The binder covered a sheet of strands on the target, a YlxP-like protein from unclassified Acidobacteriota, along with a neighbouring helix and both ends of the chain shown. It was an 88-residue minibinder that laid two helices across this surface.

Target: MFVAIVCCELHLPHAGSLKSKRRVVRSLLDRLHERARVSVAETAFHDLHQRAEIGIAAVAAQAGGLERLCDELRRLVEAEPEAVVTRWDAQLLEEAP

Starting binder: MKEKKLYFIDILINVVEAHAKFEKDPERLKQLFETHVKAMRVLLSYVDSEKLKEKYEEIKNSPADMDKEKRKAIVELLESLREAIRSQ

Predicted structure:
């Protein structure tokens, strides 16, 4: 079994309030949940309206499938017109024999 | 490889704690629980501790909900796994 974690940082240049930032982030979280069975949340910068951090956790039997999933999720987040991805750190860990 | 496992643990803690504050959808909370149980199983495979295995089994066999008590138990196990790995 493999586990993947992603730490994704976002800049939201057009968000003028916490309300508008939270709408964008919630929409991203919803789309991530709809695309795959993942655990995902906004993990930092909750009180800043132009910055967010999203954490993602996923599991699979095979590393290749999990790597492709992480790439797909990155493309989904990068397609959001209201946010710019400033950091994408994805790592995998295999269960010990 | 030690630093990678510690980093995994930090992200898993951050995700479960953030979910508790902001997520209310029961199906998404169930996914959070199931994902974290499997992730903790992977981390536990690098640790030789019957105490932590027993705690893991208690959480794994509990209902797949994510109330405050369950989140606290998951964070406590993750913190204990972090300490066990750090001391290796």
């Amino acid at each position: 079994m493999f586990v993947a974690i992603v730490c994704c940082e976002l800049h939201l240049p057009h968000a003028g309030s916490l309300k508008s930032k939270r709408r964008v982030v919630r929409s991203l979280l919803d789309r991530l949940h709809e695309r795959a069975r993942v655990s995902v949340a906004e993990t930092a910068f909750h009180d800043l309206h132009q910055r967010a951090e999203i954490g993602i956790a996923a599991v699979a039997a095979q590393a290749g499938g999990l790597e492709r999933l992480c790439d797909e999720l990155r493309r989904l987040v990068e397609a959001e017109p209201e946010a710019v991805v400033t950091r994408w750190d994805a790592q995998l860990l295999e269960e010990a024999p | 490889m030690k630093e990678k496992k510690l980093y995994f643990i930090d992200i898993l803690i951050n995700v479960v704690e953030a979910h508790a504050k902001f997520e209310k959808d029961p199906e998404r909370l169930k996914q959070l629980f199931e994902t974290h149980v499997k992730a903790m199983r992977v981390l536990l495979s690098y640790v030789d501790s019957e105490k932590l295995k027993e705690k893991y089994e208690e959480i794994k066999n509990s209902p797949a909900d994510m109330d405050k008590e369950k989140r606290k138990a998951i964070v406590e196990l993750l913190e204990s796994l972090r300490e066990a790995i750090r001391s290796q």

All structures and binding outcomes here were computed, not measured. Each design was made from the best so far, called the reference, and compared with it. Substitutions were carried forward only where a design became the reference.

## Design 1: R28S+V42K

Binder R28 had a salt bridge to target D30 and touched H33, while binder V42 sat among target M1, V3, L93 and E95. R28S+V42K was predicted to be highly unfavorable for binding. No reliable pose emerged. Losing the bridge or placing a charge in a mostly nonpolar patch could each have contributed.

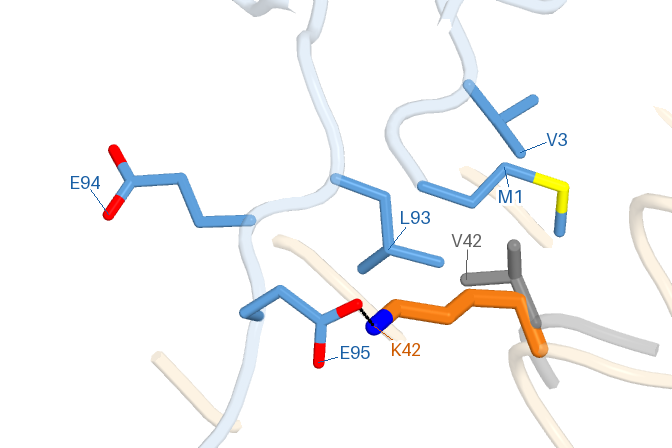
V42K beside target M1, V3, L93 and E95, with the old side chain gray, the new one orange and target residues blue. Throughout, dashed lines are the polar contacts of just the one model drawn; only those that persist from model to model count as bonds in the text.

## Design 2: Y7L+F22T

Binder Y7 lay against target I5, D89 and Q91, hydrogen-bonding to D89, and binder F22 rested on target H46. Versus the reference, Y7L+F22T was predicted to bind worse. Leucine only grazed target D89 and Q91, while threonine hydrogen-bonded to target R26. Losing tyrosine's reach and hydroxyl was a plausible cause, though not an isolated one.

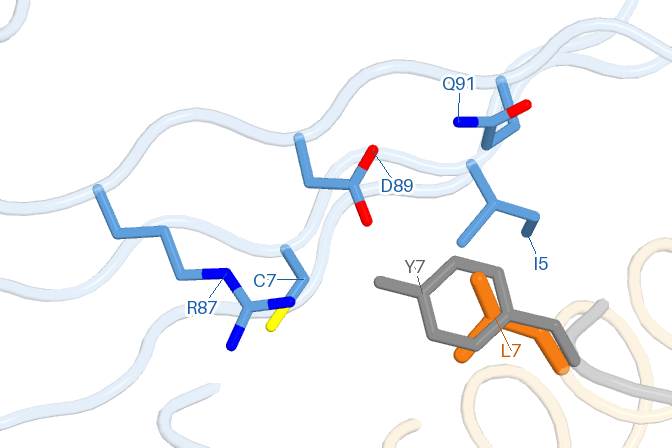
Y7L with target I5, D89 and Q91.

## Design 3: Y7T+S45W

Binder Y7 hydrogen-bonded to target D89, and binder S45 to the backbone of target A96. With Y7T+S45W, the modelled binder bound far more weakly than the reference. It could not be placed with confidence, and either substitution might have been responsible.

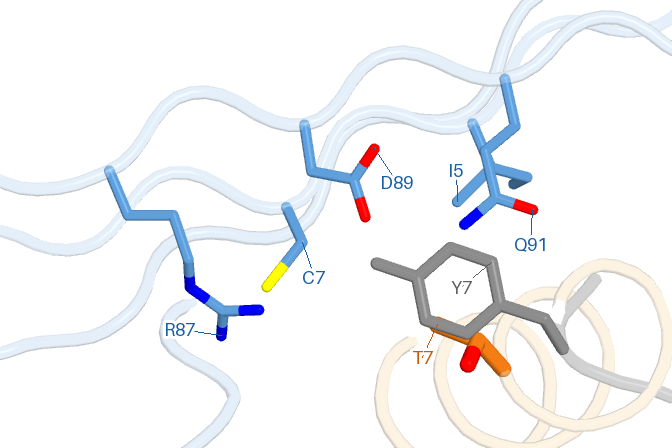
Y7T with target I5, D89 and Q91.

## Design 4: S45I

Binder S45, nestled against target A96, was changed alone. The predicted affinity conferred by S45I trailed the reference by a wide margin. The pose was uncertain, but isoleucine lacks serine's hydroxyl and its branching may have crowded the target's tail.

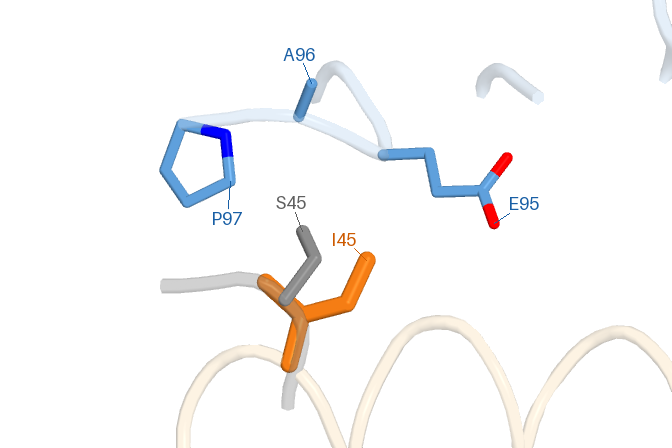
S45I near target E95, A96 and P97.

## Design 5: L32A

Binder L32 only brushed target S39. The L32A variant, modelled in complex with the target, seemed a stronger binder and became the reference. Alanine also made little contact, but binder H36 now packed against target S39 and hydrogen-bonded to it, while binder H19 lost its bond to the target V40 backbone. The smaller side chain probably made room for binder H36.

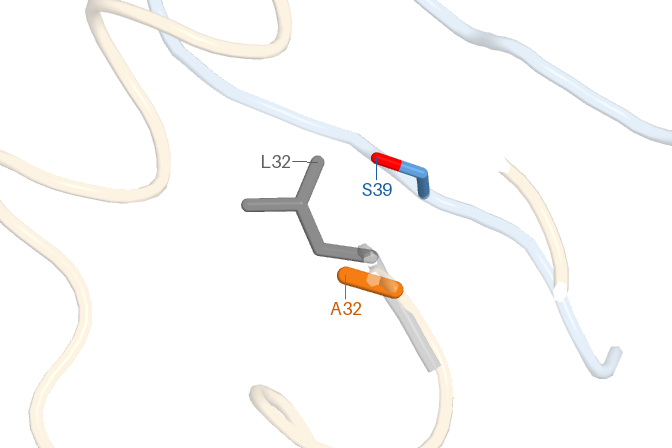
L32A beside target S39.

## Design 6: H36N

Binder H36 held its new contact with target S39. H36N had essentially no predicted effect on binding. Asparagine kept the hydrogen bond without the packing, and the bond from binder H19 to target V40 returned. A smaller polar partner apparently sufficed.

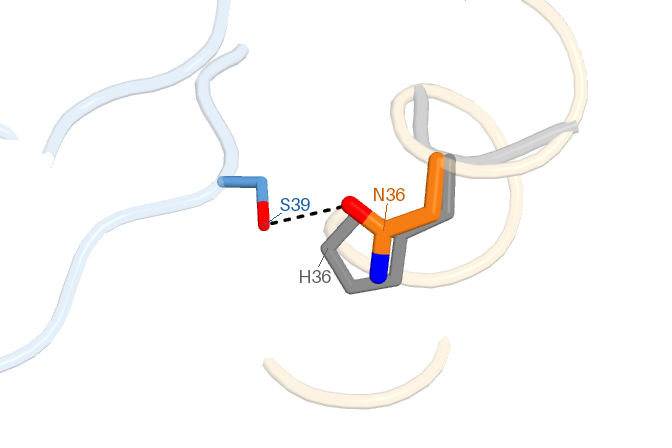
H36N beside target S39.

## Design 7: E34P

Binder E34 formed a salt bridge with target R37. Versus the reference, E34P was computed to bind worse. Proline made no lasting contact, and binder Q31 stopped packing on target R37. Besides removing the charge, proline probably disturbed the second helix, since it cannot donate a backbone hydrogen bond.

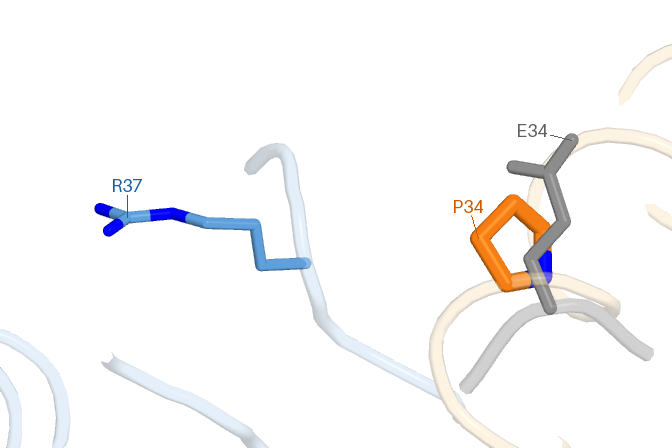
E34P beside target R37.

## Design 8: Y46K

Binder Y46 touched target A96 and hydrogen-bonded to the target E94 backbone. With Y46K, the binder was expected to bind about as strongly as the reference. Lysine kept the backbone bond but not the packing, suggesting that the aromatic ring was dispensable.

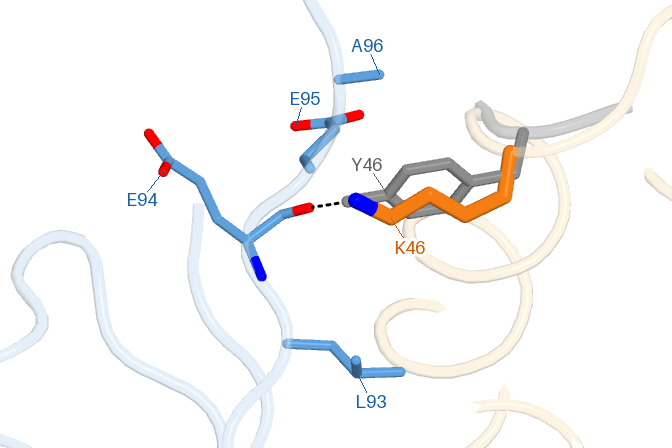
Y46K with target L93, E94, E95 and A96.

## Design 9: S45Y

Binder S45 still hydrogen-bonded to the backbone of target A96. The modelled affinity of S45Y fell short of the reference. Tyrosine lay against target A96 without that bond, and binder Y46 lost its contact there. As with isoleucine, bulk seemed a poor exchange for serine's close polar fit.

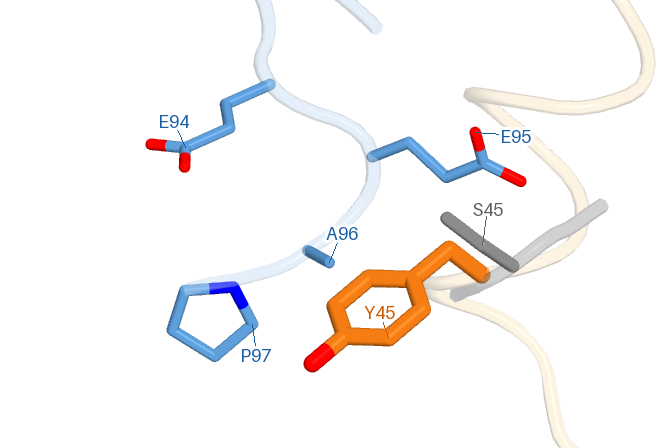
S45Y with target E94, E95, A96 and P97.

## Design 10: F22A

Binder F22 leaned on H46 in a target loop. Modelled with the target, the F22A variant seemed no different as a binder. Alanine gave up that contact and merely skimmed target R26. The ring apparently added little, which pointed toward Y7L as the costlier part of design 2.

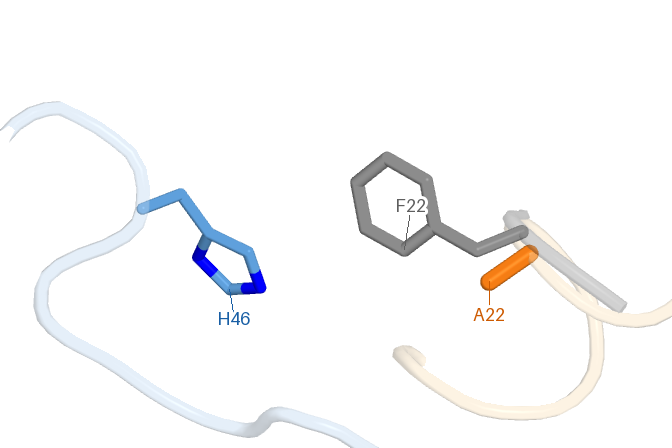
F22A with target H46.

## Design 11: K4R+V42L

Binder K4 hydrogen-bonded to the target L92 backbone, and binder V42 occupied the patch around target V3 and L93. K4R+V42L was predicted to be about neutral for binding. Arginine lost the bond, while leucine kept valine's partners and also reached target F2 and E94. The patch appeared to accept a larger nonpolar residue, although opposing effects might have cancelled.

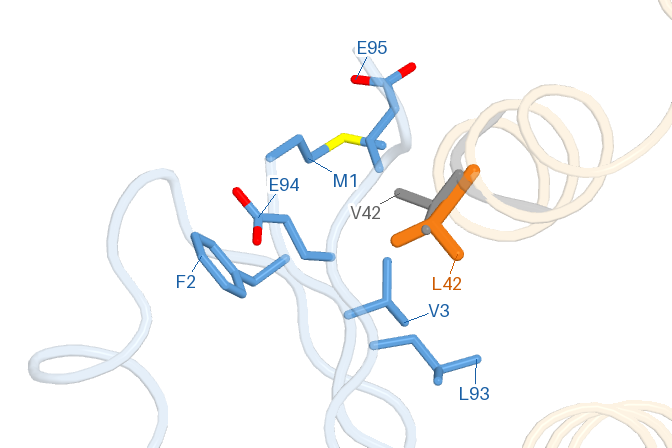
V42L among target M1, F2, V3, L93, E94 and E95.

## Design 12: R41Y+L43I

Binder R41 made a salt bridge with target E95, and binder L43 scarcely reached target L93. Versus the reference, R41Y+L43I was predicted to bind about equally well. Tyrosine packed against target E95 and hydrogen-bonded to it, perhaps standing in for the bridge. Isoleucine stayed peripheral.

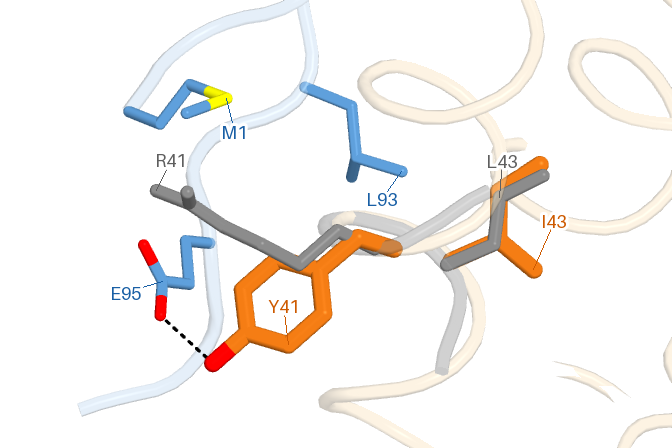
R41Y+L43I with target M1, L93 and E95.

## Design 13: L12I+H19F

Binder L12 touched target I5, while binder H19 sat loosely near target H33, S39, V40 and A41. With L12I+H19F, computed binding was about as strong as the reference. Isoleucine preserved the contact with target I5, which binder Y7 now shared, and phenylalanine settled against target H33. The contacts did not explain why the added packing brought no gain.

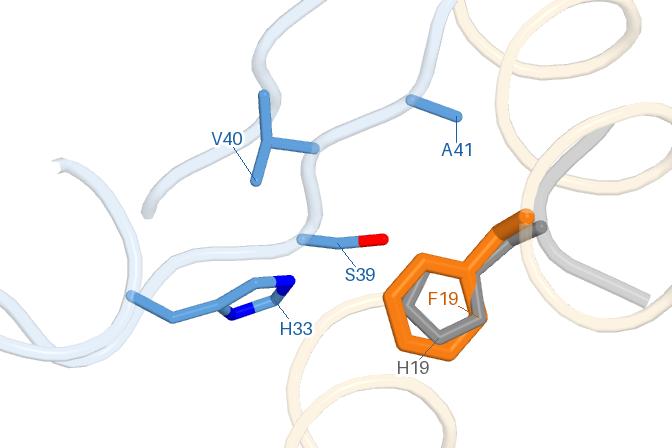
H19F with target H33, S39, V40 and A41.

## Design 14: L12M+V42K

Binder L12 rested on target I5, and binder V42 on target M1, V3, L93 and E95. The predicted affinity conferred by L12M+V42K lay far below the reference. Methionine hardly met target I5. Lysine hydrogen-bonded to the target M1 backbone while lying across V3, L93 and E95, and the bridge from binder E34 to target R37 disappeared. Both designs containing V42K fared badly, suggesting a cost for burying charge here, though it was never tested alone.

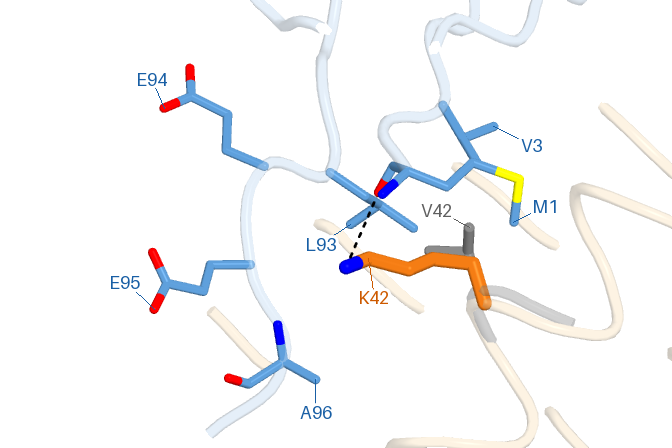
V42K among target M1, V3, L93 and E95.

## Design 15: K5G+A39R

Binder K5 contacted target L93, and binder A39 sat against target V3. K5G+A39R was strongly unfavorable for predicted binding. No dependable pose was found. Arginine may have been too large to fit against the sheet, and glycine may have loosened the first helix.

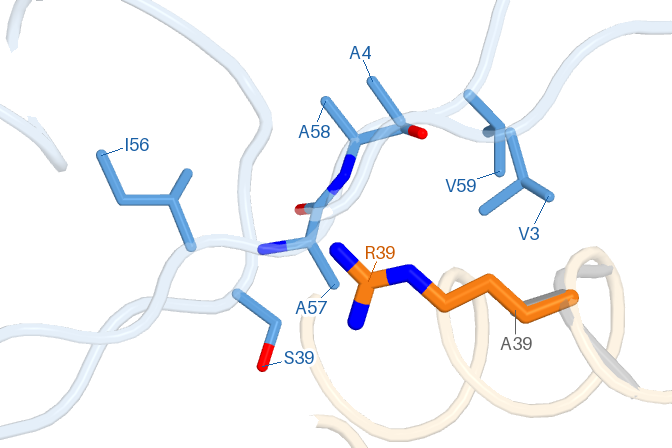
A39R, with the variant laid onto the earlier design's pose, near target V3, S39, A57 and V59.

## Design 16: R28I+T35V

Binder R28 touched target H33 and bridged to D30, but also lay near the like charge of target R26. Binder T35 sat on target S39 and A57. The R28I+T35V variant, modelled with the target, appeared to bind more strongly and became the reference. Isoleucine kept the contact with target H33, and valine extended its packing to target V38 and A58. Binder H19 and Q31 gained bonds to the backbones of target V40 and H33, respectively. Relief of repulsion, a better nonpolar fit on the sheet, or both could have helped.

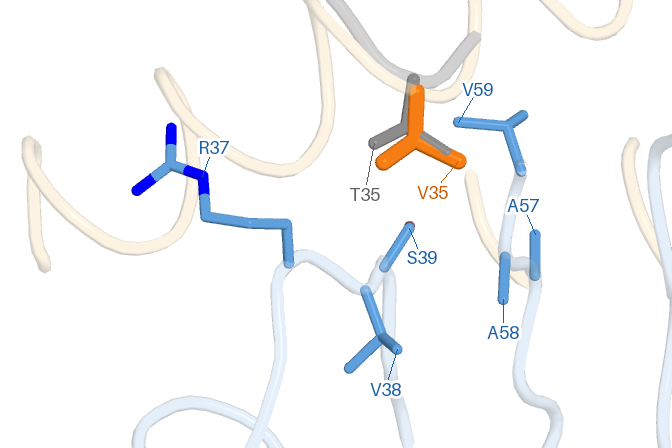
T35V with target V38, S39, A57 and A58.

## Design 17: V15I

Binder V15 lay over target T43 and G55. V15I had no clear effect on predicted binding. Isoleucine touched target G55 and I56, so the extra carbon seemed to shift the packing without improving it.

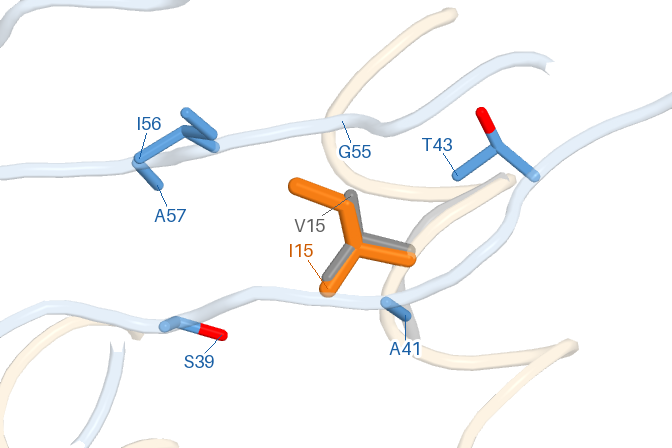
V15I with target T43, G55 and I56.

## The final binder

Design 16 was the best overall. It carried R28I+L32A+T35V and was predicted to bind far better than the start, with a confidently modelled interface.

Final binder: MKEKKLYFIDILINVVEAHAKFEKDPEILKQAFEVHVKAMRVLLSYVDSEKLKEKYEEIKNSPADMDKEKRKAIVELLESLREAIRSQ

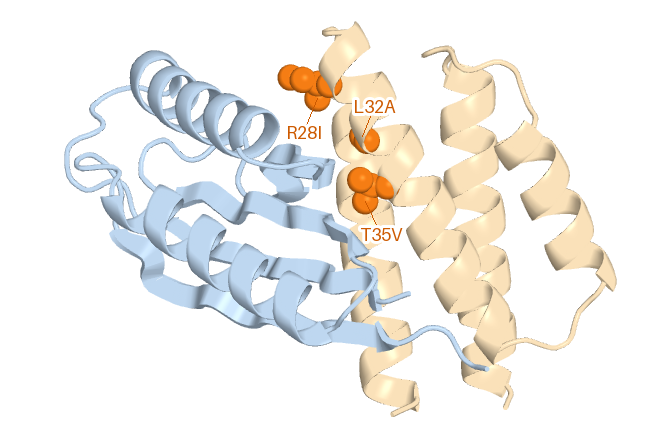
The whole final complex, with the target pale blue, the binder pale orange and the side chains of R28I+L32A+T35V as orange spheres.

## What this target wants

The predictions favored a nonpolar face against the target's sheet. Binder F8, I11 and L12 covered the strand bearing target V3, I5 and C7, though binder F8 and I11 were never varied. Valine or leucine at binder position 42 suited target V3 and L93. Gains came from a small residue at binder position 32, and from nonpolar residues introduced together at 28 and 35, facing target H33 and the sheet.

Around that face, the predictions favored specific polar partners: binder Y7 for target D89, binder E34 for target R37, and a small serine at binder position 45 for the target A96 backbone. Binder positions 36, 41 and 46 accepted other hydrogen-bonding side chains, and position 22 did not need its ring.

In the binder, the predictions argued most directly against bulk at 45 and proline at 34. On the weaker evidence of paired substitutions, they also disfavored lysine at 42, shorter replacements for Y7, and K5G+A39R.